The target, a putative chromosome region maintenance protein from Ecdysozoa: MADQATKLLDFSEKLDINLLDNIVTCMYSGSGEQQKLAQEILTHLKEHPEAWTRVDTILEYSNNLQTKYFALQILEQVIKTRWKVLPRNQCDDKRFFNKKYIVA

The starting binder, an antibody Fv: VH: QVQLVQSGSEVKKPGASVTVSCKASGYTFPYSVVHWVRQAPGQGLEWIGWIIFIINSTNYGQKFEDRVSMTRETSISTAYMELRSLRSDDTAVYYCLTTRFRGDLISTYWGQGTLVTVSS VL: DIQMTQSPSTLSASVGDRVTITCRASQTVNDNLAWYQQKPGKAPNILIYKTSTLANGVPARFSGGGSGTEFTLTISGLQPDDFATYYCQQSYDLRVTFGQGTKVEIK

The two are predicted to dock like this:
């Protein structure tokens, strides 16, 4: 379990959506130690400087509502902490504030 | 190119502590779980615990939970295992190991082992 | 903890034989089952992970099978280099466990 879960923290690899869904599910329905590890992994993933680059892929390909909620938490965090420093192209209405992200 | 190099053999008296180090080269630990496993003479493999390097999270085997501490030093890519209150049945070769994922490929790397002898 | 039980503890076989080692888990480990080979005086090497996937560089005479609680390692066409002790390992749980080992002796 631990070896697989830490794959989510490697941003040089392609995001494994099924793995992410499994770890999110484990946070909500796993045992105490499994929940603790899942929470630690997901917290570190969410706080990663490049976490926002994963949001589109999560929202498009995950079939798990809890995982999509996790992606929206990343997006909220970016808005609150990086609004002033985001590159102009990320602040464009077409890319950053696409209505499907805000409404979802 | 990945190599795990462990500290040298140790001879200890009962009641002492030992710390074994495990240094990675040709690979960064940041994403990896480092496991510690021991093997008493003529016996099988026994898992001690793991440390997740980047988040400094640990999990120990129930047998060792009161006596083991696993730490790491990120700047030198080194993991450490301390075993306290040594007794003669702690005599074993201690291994570190890690698993690397590259796409679908899985590689497991073991250190060379560190003999810890506990005797009066 | 999940207990892993191997059988047999020791087996003797001739070069060219087909041998099978069994590993039983006390509860399901899904497909999170690996096999290791260890030669005297050396660290173990991984042979198989996820029940049936050969690790890089492992000869095709090694194969793995099973699911859930019952797993096998098969060596088809045993070679002199295959004299070793073999361990199964589950990583389904947070706490890893190994089987007690199976020593393969070449006649």
């Amino acid at each position: 379990m631990a070896d697989q879960a830490t794959k989510l923290l490697d941003f040089s690899e392609k995001l494994d959506i099924n793995l992410l869904d499994n770890i999110v599910t484990c946070m909500y329905s796993g045992s105490g130690e499994q929940q603790k590890l899942a929470q630690e992994i997901l917290t570190h993933l969410k706080e990663h400087p490049e976490a926002w680059t994963r949001v589109d892929t999560i929202l498009e390909y995950s079939n798990n509502l809890q995982t999509k909620y996790f992606a929206l938490q990343i997006l909220e965090q970016v808005i609150k902490t990086r609004w002033k420093v985001l590159p102009r192209n990320q602040c464009d209405d077409k890319r950053f504030f696409n209505k499907k992200y805000i409404v979802a | 190119q990945v190599q795990l190099v462990q500290s040298g053999s140790e001879v200890k008296k009962p009641g002492a502590s030992v710390t074994v180090s495990c240094k990675a080269s040709g690979y960064t630990f940041p994403y990896s779980v480092v496991h510690w496993v021991r093997q008493a003479p003529g016996q099988g493999l026994e898992w001690i615990g793991w440390i997740i390097f980047i988040i400094n999270s640990t999990n120990y085997g129930q047998k060792f939970e009161d006596r083991v501490s696993m730490t790491r030093e990120t700047s030198i890519s080194t993991a450490y295992m301390e075993l306290r209150s040594l007794r003669s049945d702690d005599t074993a070769v201690y291994y570190c190991l890690t698993t690397r994922f590259r796409g679908d490929l899985i590689s497991t790397y073991w250190g060379q082992g560190t003999l810890v002898t506990v005797s009066s | 903890d999940i207990q892993m039980t191997q059988s047999p503890s020791t087996l003797s076989a001739s070069v060219g034989d087909r041998v099978t080692i069994t590993c039983r888990a006390s509860q399901t480990v899904n497909d999170n089952l690996a096999w290791y080979q260890q030669k005297p005086g050396k660290a173990p090497n991984i042979l198989i992970y996820k029940t049936s996937t050969l690790a890089n560089g492992v000869p095709a005479r090694f194969s793995g099978g099973g699911s859930g609680t019952e797993f096998t390692l098969t060596i088809s066409g045993l070679q002199p280099d295959d004299f070793a002790t073999y361990y199964c390992q589950q990583s389904y749980d947070l706490r890893v466990t190994f089987g007690q080992g199976t020593k393969v002796e070449i006649k």

The site spans the target's N-terminal stretch, M1 to E13, and a helical surface from E33 to H44, mixing acidic and hydrophobic side chains. Binder residues are marked heavy or light, and unmarked residues are the target's. Numbering is sequential along each chain. All structures and outcomes are computed predictions, with nothing measured in a lab.

Each step modifies the template, the best design so far.

## Step 1: Light 95

Problem: Light R95 forms a salt bridge with E33. What does light R95→Y do?

Solution: Predicted affinity falls sharply, and no reliable pose emerges. Neutral tyrosine probably cannot replace the positive charge facing E33.

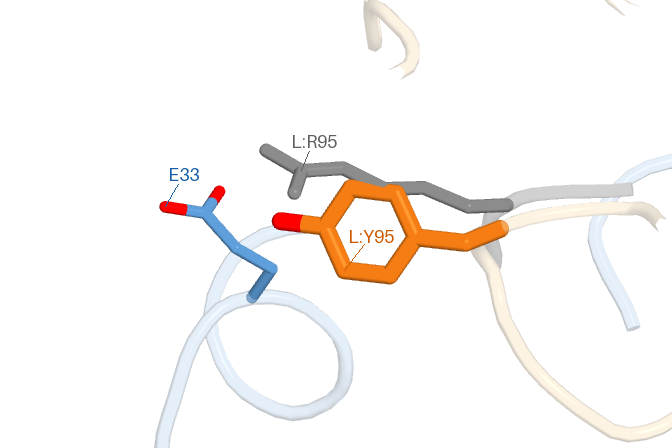
Light R95→Y near E33, with the old side chain gray, the new one orange and target residues blue. These views use one predicted model apiece and draw its polar contacts as dashes; some don't hold up in repeat predictions, and the text doesn't count them.

## Step 2: Heavy 35 and 102

Problem: Heavy H35 hydrogen-bonds to D3, while heavy R102 grazes E13. How does heavy H35→Y/R102→S fare?

Solution: It ranks far worse, without a dependable pose. Tyrosine may crowd D3, but either substitution could be responsible.

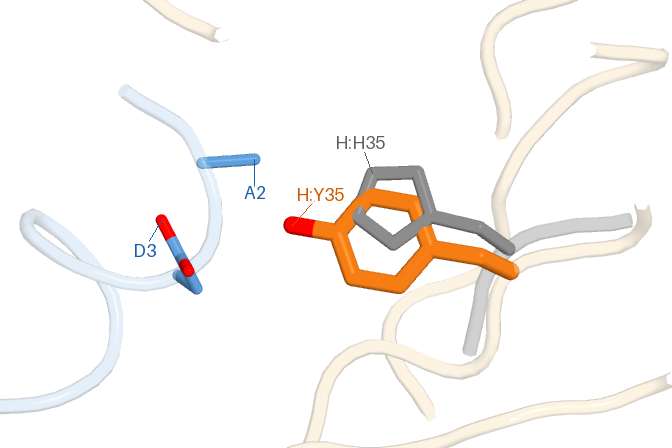
Heavy H35→Y beside A2 and D3.

## Step 3: Heavy 99 and light 92

Problem: Heavy T99 only brushes D3, as light Y92 does M1. What follows from heavy T99→S/light Y92→F?

Solution: The pair ranks better and joins the template. Light F92 makes a backbone-to-backbone hydrogen bond with M1, while heavy S99 has no consistent contact here. Trimmer side chains may help the loops settle, though their contributions cannot be separated.

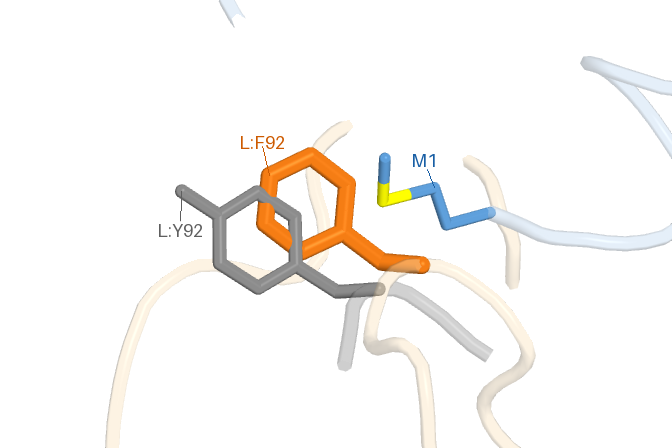
Light Y92→F beside M1.

## Step 4: Heavy 52 and 102

Problem: Heavy I52 rests against T6, and heavy R102 skims E13. What happens with heavy I52→F/R102→Y?

Solution: This is a far poorer predicted binder, and its placement is uncertain. Phenylalanine may be too bulky beside T6, although the tyrosine could also matter.

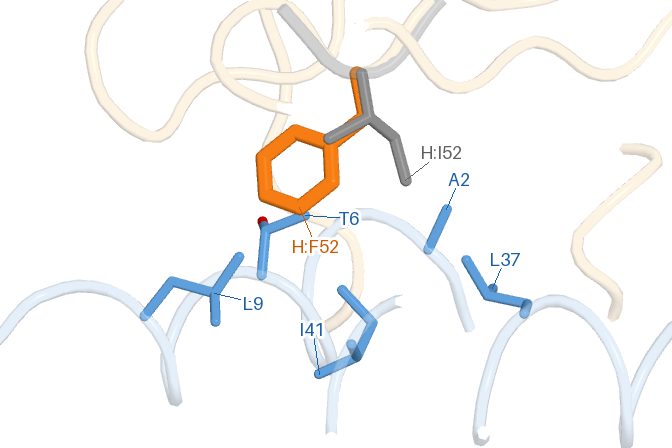
Heavy I52→F overlaid on the template's pose, with A2, T6, L9, L37 and I41.

## Step 5: Heavy 33

Problem: Heavy V33 nestles against A2, D3 and T6. How does heavy V33→H compare?

Solution: It ranks far worse. Histidine hydrogen-bonds to D3 and T6, but loses A2, and heavy Y31 loses its backbone bond to T6. The larger polar ring probably disturbs a close fit.

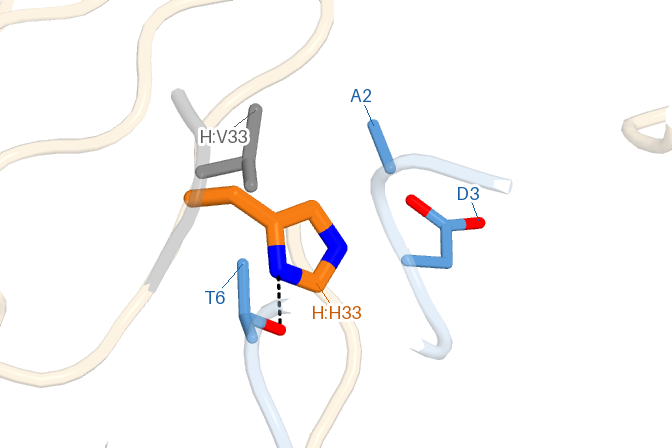
Heavy V33→H among A2, D3 and T6.

## Step 6: Heavy 50

Problem: Heavy W50 lies against A2 and L37. What comes of heavy W50→V?

Solution: Predicted affinity falls steeply, leaving no trustworthy pose. Valine is likely too small to span these two parts of the site.

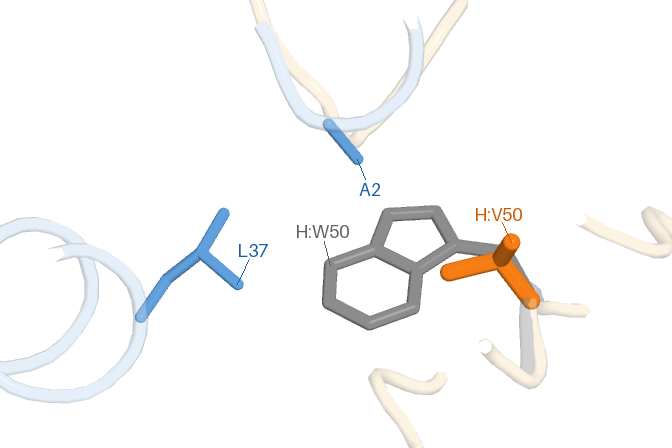
Heavy W50→V overlaid on the template's pose, with A2 and L37.

## Step 7: Heavy 101

Problem: In the template, heavy F101 touches D3 and K7. What does heavy F101→W bring?

Solution: Predicted affinity rises, and the substitution is kept. Tryptophan holds those contacts and also reaches Q4, suggesting that its broader ring covers this helix more fully.

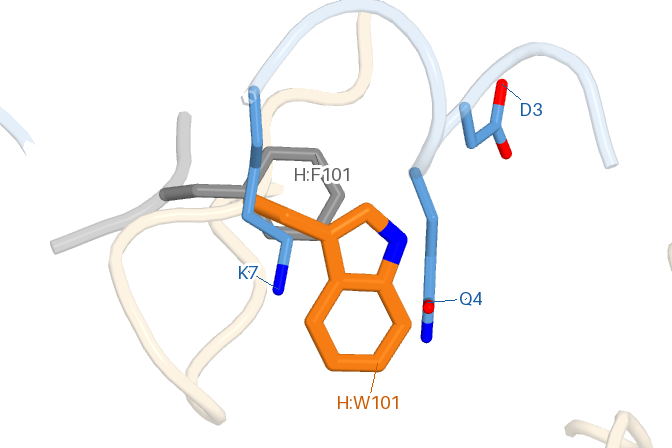
Heavy F101→W with D3, Q4 and K7.

## Step 8: Heavy 31

Problem: Heavy Y31 leans on L9 and D10 and makes a backbone hydrogen bond to T6. Where does heavy Y31→W rank?

Solution: It ranks worse. The L9 and D10 contacts survive, but the T6 bond goes. Despite gains elsewhere, heavy S99 and heavy W101 lose the template's contacts with D3, and heavy R100 loses its salt bridge to D10. The extra bulk may displace the neighboring loop.

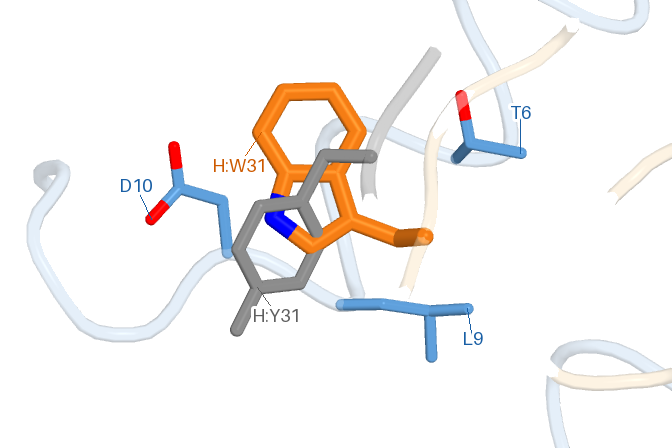
Heavy Y31→W with T6, L9 and D10.

## Step 9: Heavy 52

Problem: Heavy I52 contacts T6. What is the effect of heavy I52→G?

Solution: The variant is a much poorer predicted binder and cannot be placed reliably. Removing the side chain probably leaves a gap and loosens the loop.

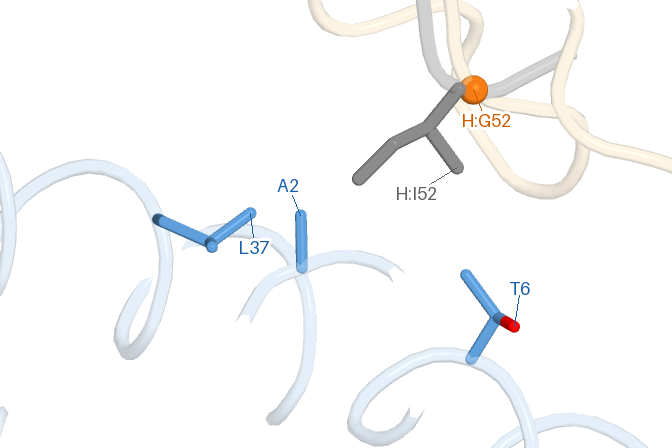
Heavy I52→G overlaid on the template's pose, with A2, T6 and L37.

## Step 10: Heavy 107 and light 95

Problem: Heavy S107 has no lasting target contact, and light R95 pairs with E33. What about heavy S107→D/light R95→K?

Solution: The ranking is about the same, so the template stands. Lysine preserves the salt bridge, and heavy D107 finds no regular partner. Together with step 1, this suggests that charge is what matters opposite E33.

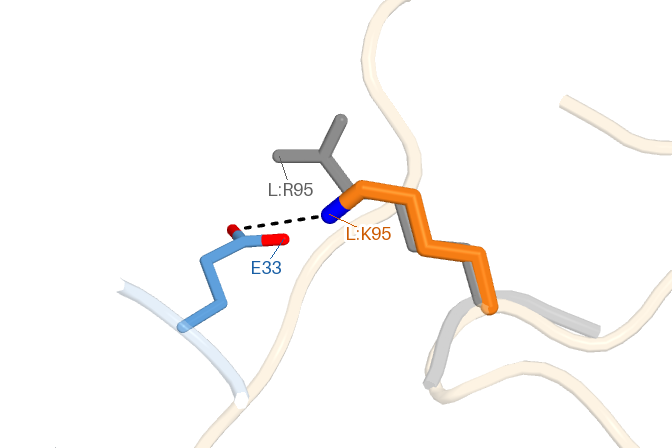
Light R95→K near E33.

## Step 11: Heavy 57

Problem: Heavy S57 hydrogen-bonds to E40. How does heavy S57→R perform?

Solution: Predicted affinity falls. Arginine forms salt bridges with E33 and E40 but approaches positive K36, while heavy D104 nears the similarly acidic D16. The D3 and D10 contacts lost in step 8 disappear again. Repulsion and rearrangement plausibly outweigh the new bridges.

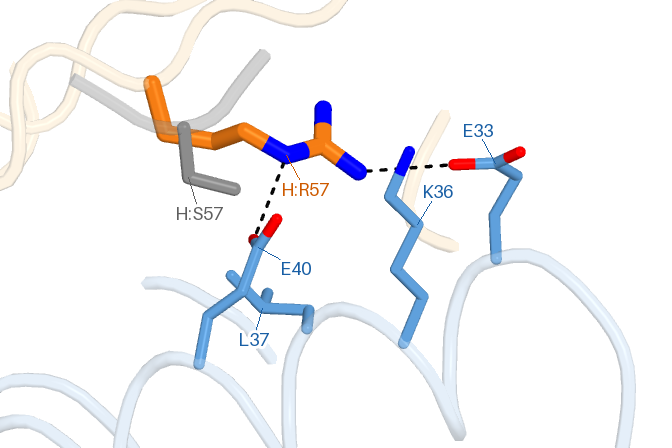
Heavy S57→R among E33, K36, L37 and E40.

## Step 12: Heavy 57 and 99

Problem: Heavy S57 and heavy S99 hydrogen-bond to E40 and D3, respectively. What does heavy S57→T/S99→N do?

Solution: It ranks far worse. Both bonds persist, but heavy R100 loses D10, heavy W101 loses D3, and heavy D104 approaches D16. Either larger side chain might be nudging the heavy CDR3 loop out of position.

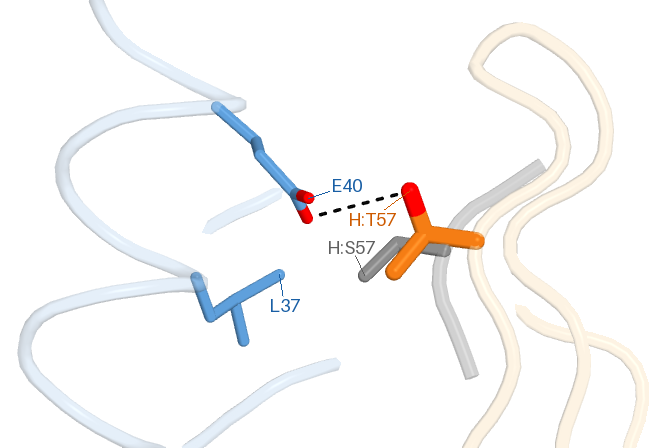
Heavy S57→T beside L37 and E40.

## Step 13: Heavy 31

Problem: Heavy Y31 meets L9 and D10, with a backbone bond to T6. How does heavy Y31→F fare?

Solution: Predicted affinity is essentially unchanged, and the template keeps tyrosine. Phenylalanine makes the same contacts, so the hydroxyl appears dispensable.

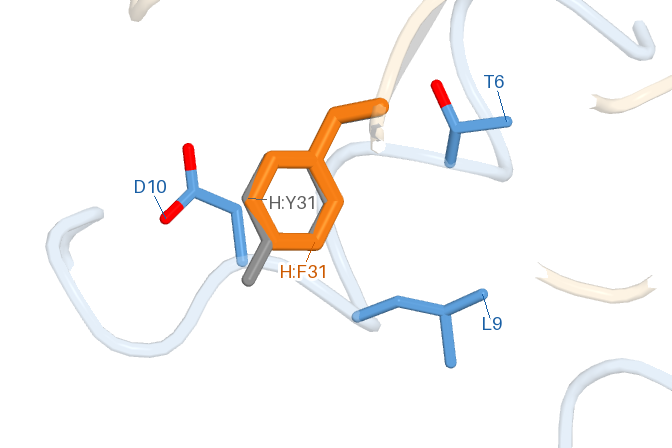
Heavy Y31→F with T6, L9 and D10.

## Step 14: Heavy 50

Problem: Heavy W50 still touches A2 and L37. What does heavy W50→V do with heavy W101 now present?

Solution: Again it ranks far worse. The pose shifts, valine finds no stable contact, light L94 leaves M1, and light R95 loses E33. The tryptophan at heavy 50 seems to steady the whole arrangement.

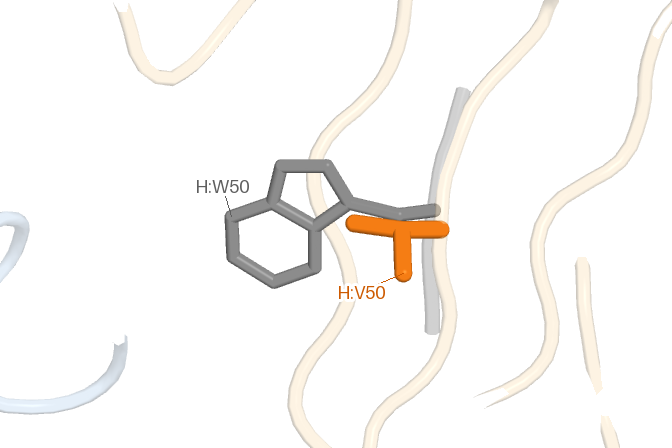
Heavy W50→V, with the old binder overlaid on the new pose and no target residue near enough to draw.

## Step 15: Heavy 50

Problem: Heavy W50 spans A2 and L37. What happens with heavy W50→Y?

Solution: Predicted affinity falls a long way. Tyrosine retains A2 but misses L37, suggesting that the ring here needs tryptophan's reach.

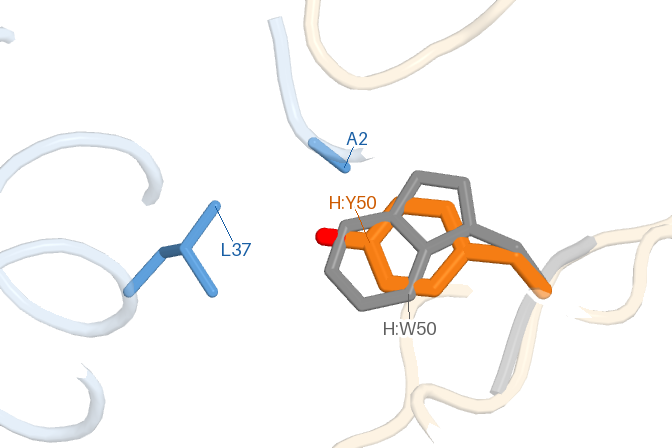
Heavy W50→Y with A2 and L37.

## Step 16: Light 94

Problem: Light L94 sits against M1, E33, Q34 and L37. How does light L94→V compare?

Solution: It is a better predicted binder and becomes the template. Valine gives up M1 but keeps the rest, while light F92 and light D93 gain backbone hydrogen bonds with M1 that the previous template lacks. The shorter side chain may let the backbones draw together.

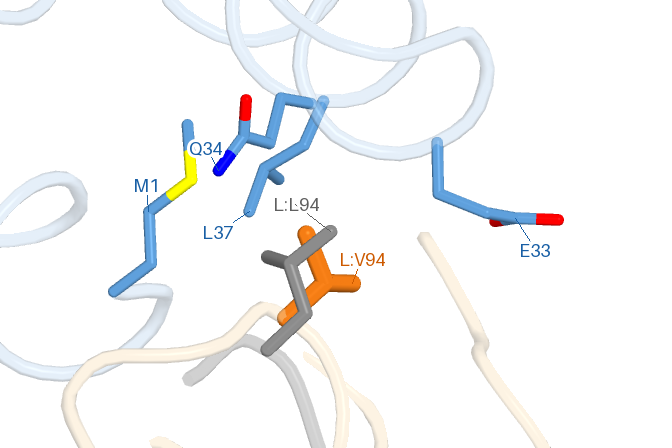
Light L94→V among M1, E33, Q34 and L37.

## What the target wants

The best design carries heavy T99→S/F101→W and light Y92→F/L94→V. It ranks far better than the start, with a confidently predicted interface.

Its sequence: VH: QVQLVQSGSEVKKPGASVTVSCKASGYTFPYSVVHWVRQAPGQGLEWIGWIIFIINSTNYGQKFEDRVSMTRETSISTAYMELRSLRSDDTAVYYCLTSRWRGDLISTYWGQGTLVTVSS VL: DIQMTQSPSTLSASVGDRVTITCRASQTVNDNLAWYQQKPGKAPNILIYKTSTLANGVPARFSGGGSGTEFTLTISGLQPDDFATYYCQQSFDVRVTFGQGTKVEIK

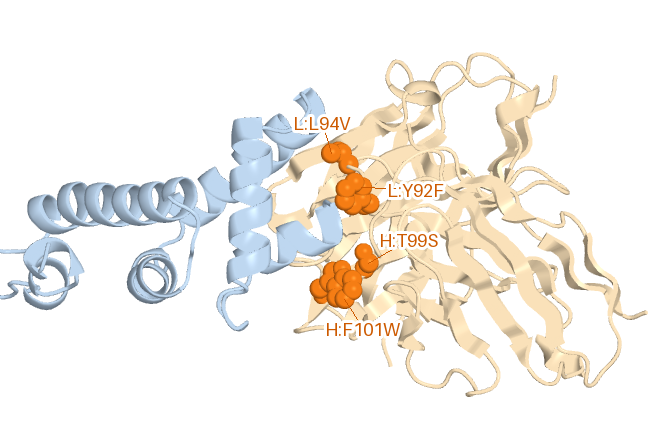
The final complex, with the target pale blue, the binder pale orange and substituted side chains as orange spheres.

The predictions favor tryptophan at heavy 50, across A2 and L37, and at heavy 101, over D3, Q4 and K7. Heavy 31 suits tyrosine or phenylalanine better than tryptophan. Aliphatic side chains complete the fit: valine at heavy 33 and light 94, and isoleucine at heavy 52.

Against the target's acids, the favored design uses heavy H35 and heavy S99 for D3, heavy S57 for E40, heavy R100 for D10 and heavy R102 for E13, though not all are tested individually. E33 appears to want arginine or lysine at light 95, while the backbone of light 91 to 93 holds M1.

The predictions argue against shrinking heavy 50 or 52, neutralizing light 95, or adding bulk at heavy 33 or 57. A new hydrogen bond or salt bridge seems a poor trade when it unsettles the contacts around it.